# Reading a nanobody interface on ribosomal protein uL23

Target, the archaeal large ribosomal subunit protein uL23: MEPYEVLLYSLMTEKAVGMASSENKLTFAVSKIANKEEIATAVEKAYKVKVKGVVTQRTFKGLKKAIVKLDPQFSAEEIASRIGAF

Starting binder, a nanobody (VHH): EVQLQASGGGLVQPGGSLRLSCAASGITGFILIMSWYRQAPGKQREVVATINNLGLIYYQDSVEGRFTISRDMAKNTVYLQMNSLKPEDTAVYFCNARIDSDGEENYWGQGTQVTVSS

Here is the predicted structure of the unmutated complex.
């Protein structure tokens, strides 16, 4: 799957923004059919980073949410800022 | 009612340029992806370029470097700048939006004719 098919939009809740600075994590709404490996690959390709881990969950509305922890060499807060400026 | 209105088509000479626009209105959900497709006579509709809400972009190989997709989030409008046009780019161009409201659905605009002729 291509990155544009996997990563649908960024979740910019106060909690998600906080995790970018405090835990080096990005939060996305992702394709329901994408697995953790595909999500990690999509994030690495799209933002030229290394992913340390991916956690996925479903919300009550059926949205698939992915929380993606970046390798410490990369700043999730910096990337989240670029996404928000877009 | 979700409506997509495409414009900007026309007749141009080879090497010419056109800019297509597609404005979305009546949206009650969240636009996930906007795309341009084209269909030449006797051929299947094919994707030309795609941009998602994160600004991630795809181009068909035959148009990469010549076409540029962009969007204006405030206006819910997607653009396709078409440069160095060739006769093989002749087709009806359609815009598409994938919108998440009560489930994901695809919405299509009316086509706009692009003709590249020497």
């Amino acid at each position: 799957m291509e990155p544009y098919e996997v990563l649908l939009y960024s979740l910019m809740t106060e909690k998600a923004v906080g995790m970018a600075s405090s835990e080096n994590k990005l939060t996305f709404a992702v394709s329901k059919i994408a697995n953790k490996e595909e999500i990690a690959t999509a994030v690495e390709k799209a933002y030229k980073v290394k992913v340390k881990g991916v956690v996925t969950q479903r919300t009550f509305k059926g949205l698939k949410k992915a929380i993606v922890k970046l390798d410490p060499q990369f700043s999730a807060e910096e990337i989240a800022s670029r996404i928000g400026a877009f | 009612e979700v409506q997509l209105q495409a414009s900007g088509g026309g007749l141009v000479q080879p090497g010419g340029s056109l800019r297509l626009s597609c404005a979305a209105s009546g949206i009650t959900g969240f636009i996930l992806i906007m795309s341009w497709y084209r269909q030449a006579p006797g051929k299947q509709r094919e994707v030309v370029a795609t941009i998602n809400n994160l600004g991630l972009i795809y181009y068909q190989d035959s148009v990469e470097g010549r076409f540029t997709i962009s969007r204006d989030m405030a206006k819910n409008t997607v653009y396709l700048q078409m440069n160095s046009l060739k006769p093989e780019d002749t087709a009806v161009y359609f815009c598409n939006a994938r919108i998440d409201s009560d489930g994901e659905e695809n919405y299509w605009g009316q086509g706009t004719q692009v003709t590249v002729s020497s």

The starting site centred on the target's Leu8, Tyr9, Ser10 and Phe28, all in strands, along with loop residue Leu7 and helical Tyr4. The binder's CDR1 lay against Leu8 and Tyr9. In CDR2, Asn52 hydrogen-bonded to the backbone of the target's Tyr4 and Leu7, while Leu54 and Leu56 supplied hydrophobic contacts. Numbering runs sequentially along each chain, without an antibody scheme.

All structures and binding effects here were computed, not measured.

## Design 1: F30R

The binder's Phe30, in CDR1, rested against the target's Tyr9 and was changed to arginine. The variant's predicted affinity was much higher than that of the starting binder, and it became the running best.

Arg30 still lay against Tyr9, so the contacts alone did not explain the gain. Arginine may suit a tyrosine because it can lay a flat, positively charged group over the ring while remaining comfortable in water.

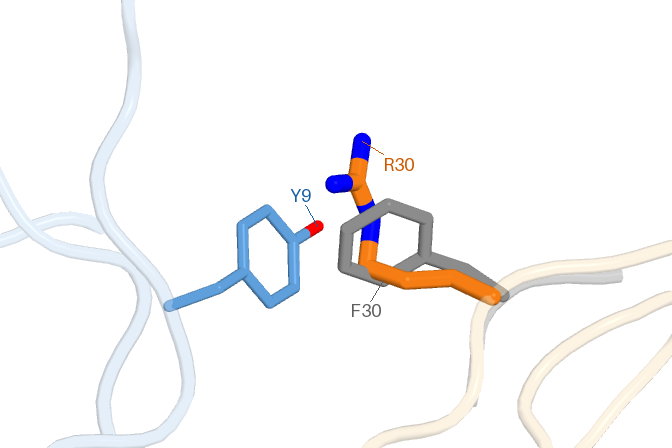
F30R beside the target's Tyr9, with the old side chain in gray, the new one in orange and target residues in blue. Dashes in these pictures mark polar contacts in a single prediction; a bond that most other predictions lack is treated as absent in the text.

## Design 2: E104P

The binder's Glu104, in CDR3, had no lasting contact with the target. With proline in its place, the predicted result was an improvement in binding, and E104P joined F30R in the running best.

Pro104 settled against the target's loop residues Gly62 and Leu63, and the binder's Ile33 now reached the target's Leu8. Proline's ring offers a nonpolar surface and restricts the backbone, and both properties may have helped seat CDR3.

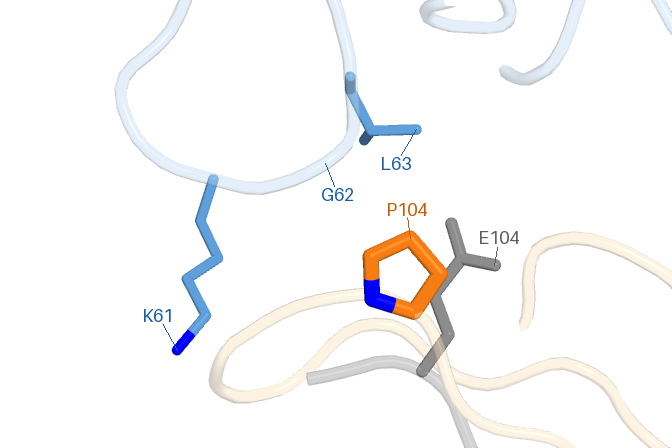
E104P with the target's Lys61, Gly62 and Leu63.

## Design 3: L32Y

In the running best, CDR1's Leu32 touched the target's Leu8, Tyr9 and Leu63. From what the model said, replacing it with tyrosine likely diminished binding greatly, so leucine stayed.

Tyr32 kept the same partners, and the binder's Asp100 gained a hydrogen bond to Tyr9 and contact with Leu63. However, the binder's Ile33 left Leu8, Pro104 left Leu63, and Asp102 lost its salt bridge to the target's Lys61. The larger ring probably fitted poorly and displaced its neighbours.

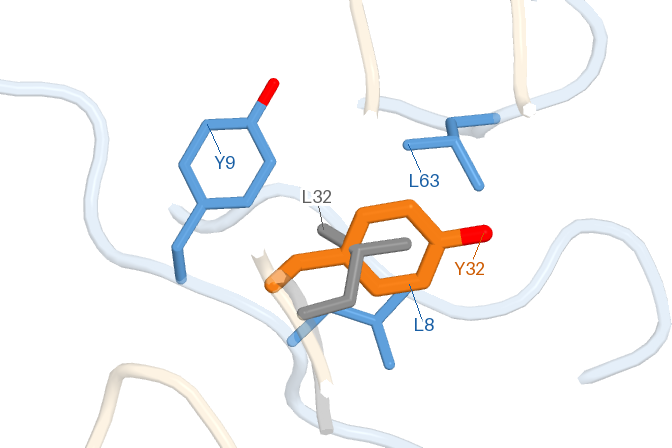
L32Y with the target's Leu8, Tyr9 and Leu63.

## Design 4: R30L

The binder's Arg30, lying against the target's Tyr9, was changed to leucine. The modelled affinity fell far below that of the running best, and arginine was retained.

Leu30 still touched Tyr9, but the binder's Leu32 and Ile33 both lost the target's Leu8. With phenylalanine also inferior, hydrophobic contact alone seemed insufficient here.

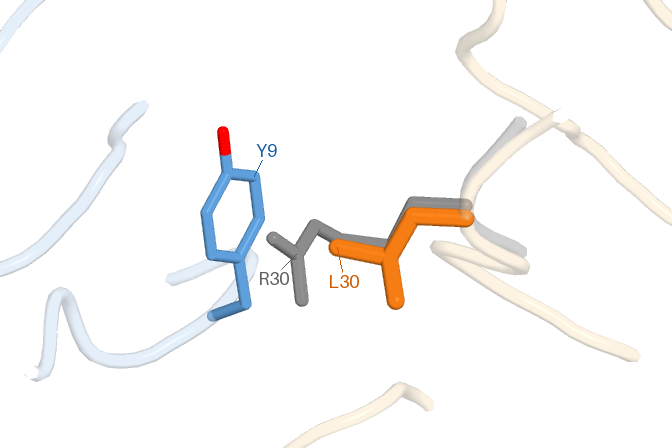
R30L beside the target's Tyr9.

## Design 5: L32I

The binder's Leu32, which met the target's Leu8, Tyr9 and Leu63, was exchanged for isoleucine. The expected result was a large loss of binding, and the mutation was dropped.

Ile32 held Leu8 and Tyr9 but missed Leu63. The binder's Ile33 also lost Leu8, and Pro104 lost Gly62. Isoleucine matches leucine in size but branches nearer the backbone, so this result and the tyrosine one suggested a need for leucine's particular shape.

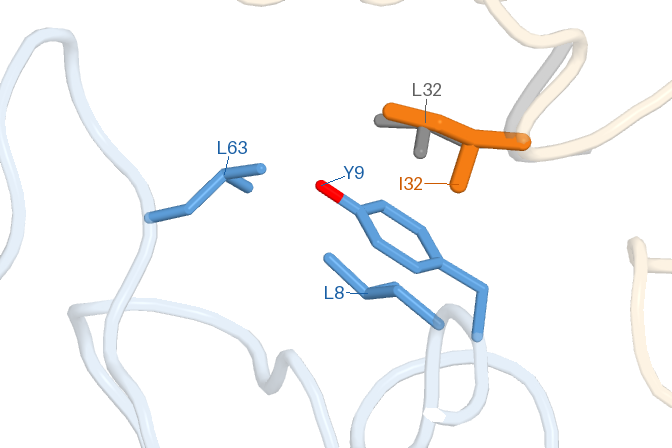
L32I with the target's Leu8, Tyr9 and Leu63.

## Design 6: G103R

The binder's Gly103, in CDR3, only grazed the target's Lys61. According to the model, arginine here likely weakened binding severely, and glycine stayed.

Arg103 found no stable partner. The binder's Leu32 and Ile33 came away from Leu8, and Pro104 from Gly62. Glycine permits backbone angles that other residues resist, and the loop may have needed them.

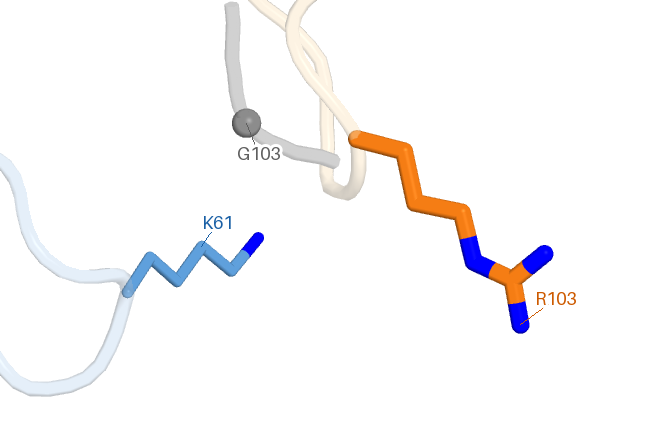
G103R near the target's Lys61.

## Design 7: L54F

The binder's Leu54, in CDR2, nestled among the target's Leu7, Leu8, Tyr9, Ser10 and Phe28. With phenylalanine there, predicted affinity was far lower than for the running best, which stood unchanged.

The variant could not be placed reliably on the target, so its contacts were uncertain. A rigid aromatic ring may have been too bulky for a space that suited leucine.

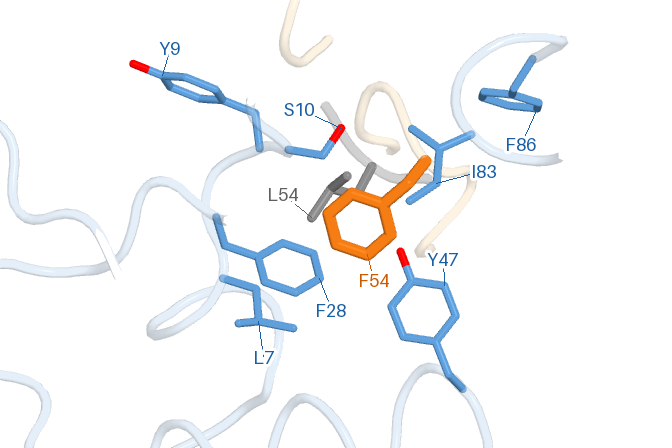
L54F amid the target's Leu7, Tyr9, Ser10, Phe28, Tyr47, Ile83 and Phe86.

## Design 8: R30S

Serine replaced the binder's Arg30, a neighbour of the target's Tyr9. The computed consequence was a large loss of binding, so the mutation was not kept.

No dependable bound arrangement emerged. Serine is polar but short, and like phenylalanine and leucine it lacks a positive charge. Arginine's combination of reach and charge may therefore have been what mattered.

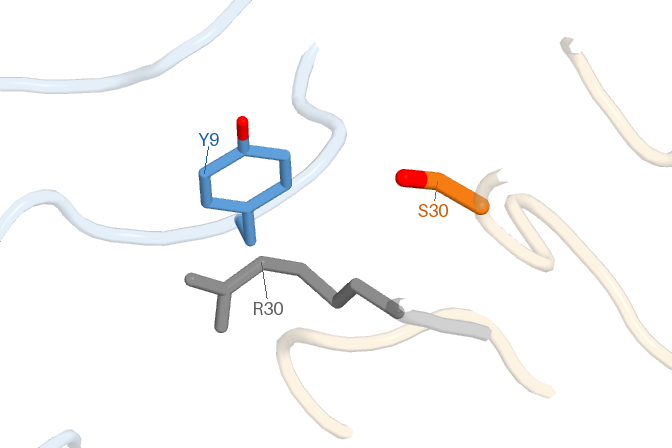
R30S beside the target's Tyr9.

## Design 9: P104A

The binder's Pro104 rested on the target's Gly62 and Leu63 and was changed to alanine. The model indicated that this likely reduced binding sharply, and proline remained.

Ala104 made no persistent contact, and the binder's Leu32 and Ile33 lost Leu8. Alanine is uncharged too, so the earlier gain probably came from proline's ring and not merely from removing glutamate's charge.

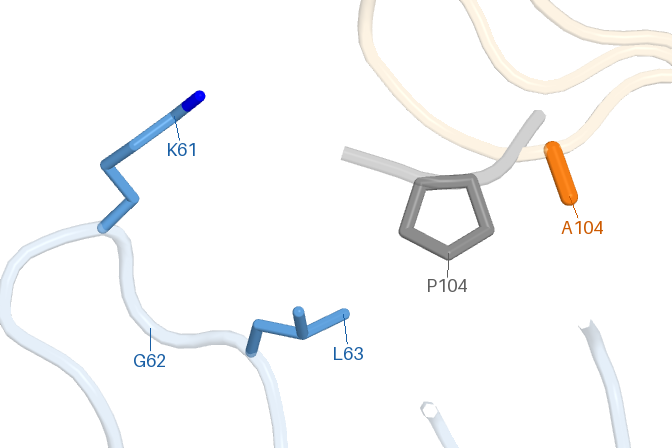
P104A with the target's Lys61, Gly62 and Leu63.

## Design 10: D100T

The binder's Asp100, in CDR3, just brushed the target's Leu63. The threonine variant's predicted affinity was much lower than that of the running best, and it was set aside.

Thr100 brushed Leu63 just as lightly, yet the binder's Pro104 lost Gly62 and Leu63, and Ile33 lost Leu8. Aspartate may have supported the loop's shape rather than gripping the target itself.

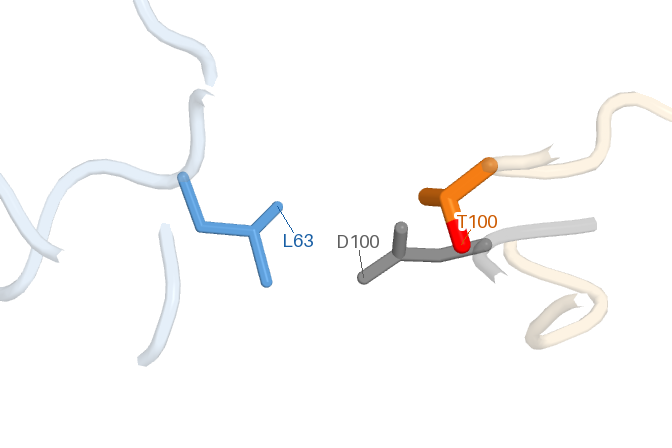
D100T near the target's Leu63.

## Design 11: D100E

The binder's Asp100, in marginal contact with the target's Leu63, was lengthened to glutamate. The predicted result was a loss of binding, and aspartate stayed.

Glu100 made firmer contact with Leu63, but the binder's Pro104 lost that partner and Ile33 lost Leu8. The setback was milder than with threonine, suggesting that negative charge helped and that aspartate's shorter length fitted better.

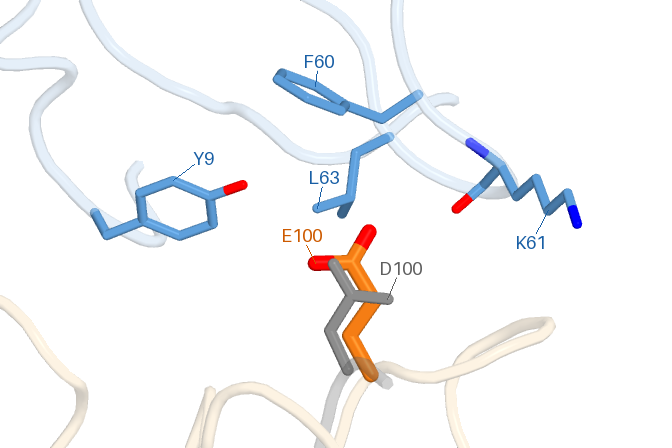
D100E with the target's Tyr9, Phe60, Lys61 and Leu63.

## Design 12: G103D

The binder's Gly103, at the fringe of the target's Lys61, became aspartate. In the model, this likely diminished binding greatly, and it was not carried forward.

Asp103 formed no lasting contact, despite a charge complementary to lysine. As with arginine, the binder's Leu32 and Ile33 lost Leu8 and Pro104 lost Gly62. The same pattern from opposite charges pointed to loop geometry rather than electrostatics.

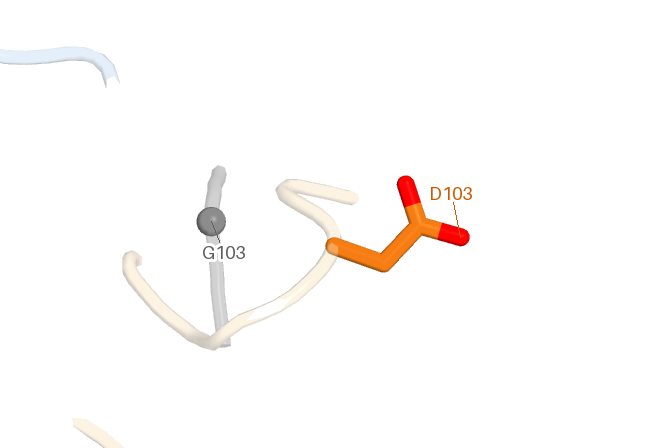
G103D, with the old binder laid onto the new pose and no target residue near enough to draw.

## Design 13: L54N

Asparagine replaced the binder's Leu54, which touched the target's Leu7 through Ser10 and Phe28. Modelled affinity lay far below that of the running best, so leucine was kept.

The binder's position on the target became uncertain. Asparagine resembles leucine in outline, but burying its polar amide in a largely nonpolar pocket would be costly. Size alone was apparently not enough.

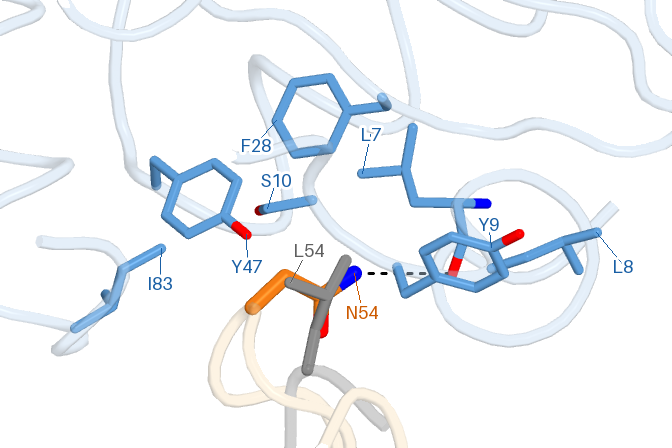
L54N amid the target's Leu7, Leu8, Tyr9, Ser10, Phe28, Tyr47 and Ile83.

## Design 14: Y58T

The binder's Tyr58, in CDR2, leaned on the target's Tyr4. With threonine substituted, the expected outcome was weaker binding, and tyrosine remained.

Thr58 still touched Tyr4, while the binder's Ile33 lost Leu8. The smaller side chain probably covered the target's aromatic ring less well.

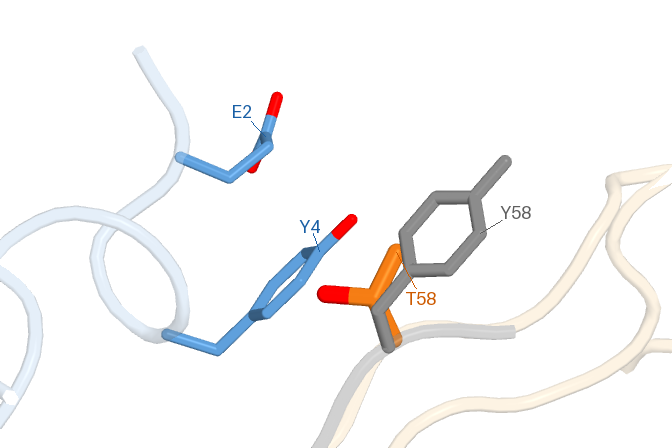
Y58T with the target's Glu2 and Tyr4.

## Design 15: G103F

The binder's Gly103, which skimmed the target's Lys61, was changed to phenylalanine. From what the model said, binding likely suffered badly, and the running best was unchanged.

Phe103 gained no steady partner. The binder's Asp102 lost its salt bridge to Lys61, Pro104 lost Gly62, and Ile33 lost Leu8. Positive, negative and aromatic side chains had all disturbed the interface, consistent with a loop that needed glycine.

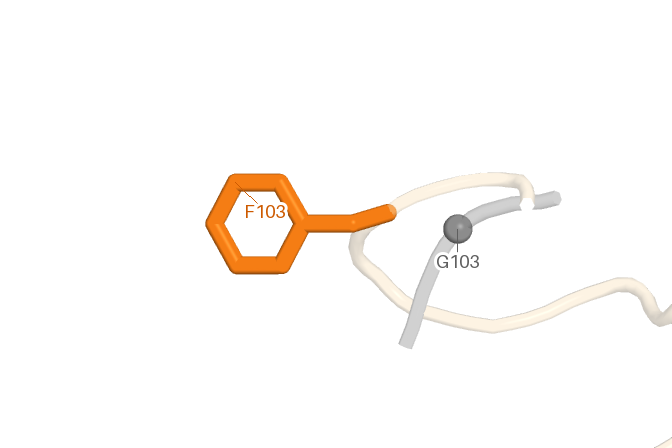
G103F, with the old binder superimposed on the new pose and no target residue within drawing range.

## Design 16: L54P

Proline took the place of the binder's Leu54, which sat against the target's Leu7 through Ser10 and Phe28. Predicted affinity was far lower than that of the running best, and the mutation was discarded.

Again, no trustworthy placement was found. Proline has less reach and may also have distorted CDR2. Together, the replacements suggested that this pocket required both leucine's shape and its nonpolar character.

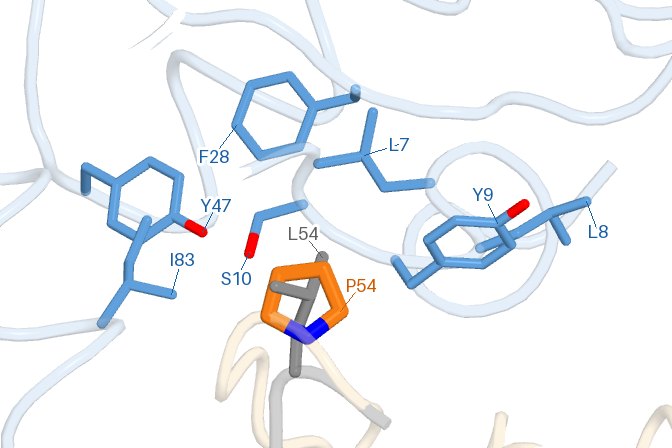
L54P amid the target's Leu7, Leu8, Tyr9, Ser10, Phe28, Tyr47 and Ile83.

## The best design and what the target wants

The best design was Design 2, carrying F30R and E104P: EVQLQASGGGLVQPGGSLRLSCAASGITGRILIMSWYRQAPGKQREVVATINNLGLIYYQDSVEGRFTISRDMAKNTVYLQMNSLKPEDTAVYFCNARIDSDGPENYWGQGTQVTVSS

Its predicted binding was far better than that of the starting binder, and its interface was modelled with confidence.

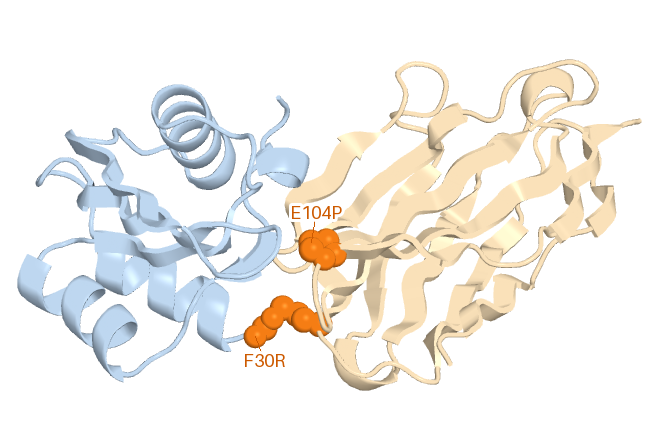
The final complex, with the target in pale blue, the binder in pale orange and the F30R and E104P side chains as orange spheres.

On the target's strands, the predictions favored arginine at binder position 30 against Tyr9, leucine at 32 spanning Leu8, Tyr9 and Leu63, and leucine at 54 in the pocket by Phe28. Near the target's Tyr4, they preferred tyrosine to threonine at 58. The binder's Asn52 and Leu56 also held that region, though neither was varied.

Along the target's Lys61 to Leu63 loop, the predictions favored proline at binder position 104, with glycine at 103 and aspartate at 100 probably shaping CDR3 and Asp102 supplying a salt bridge. They argued against bulkier, differently shaped or polar substitutes for Leu32 or Leu54, against a side chain at 103, and against gaining a local contact at the cost of those around it.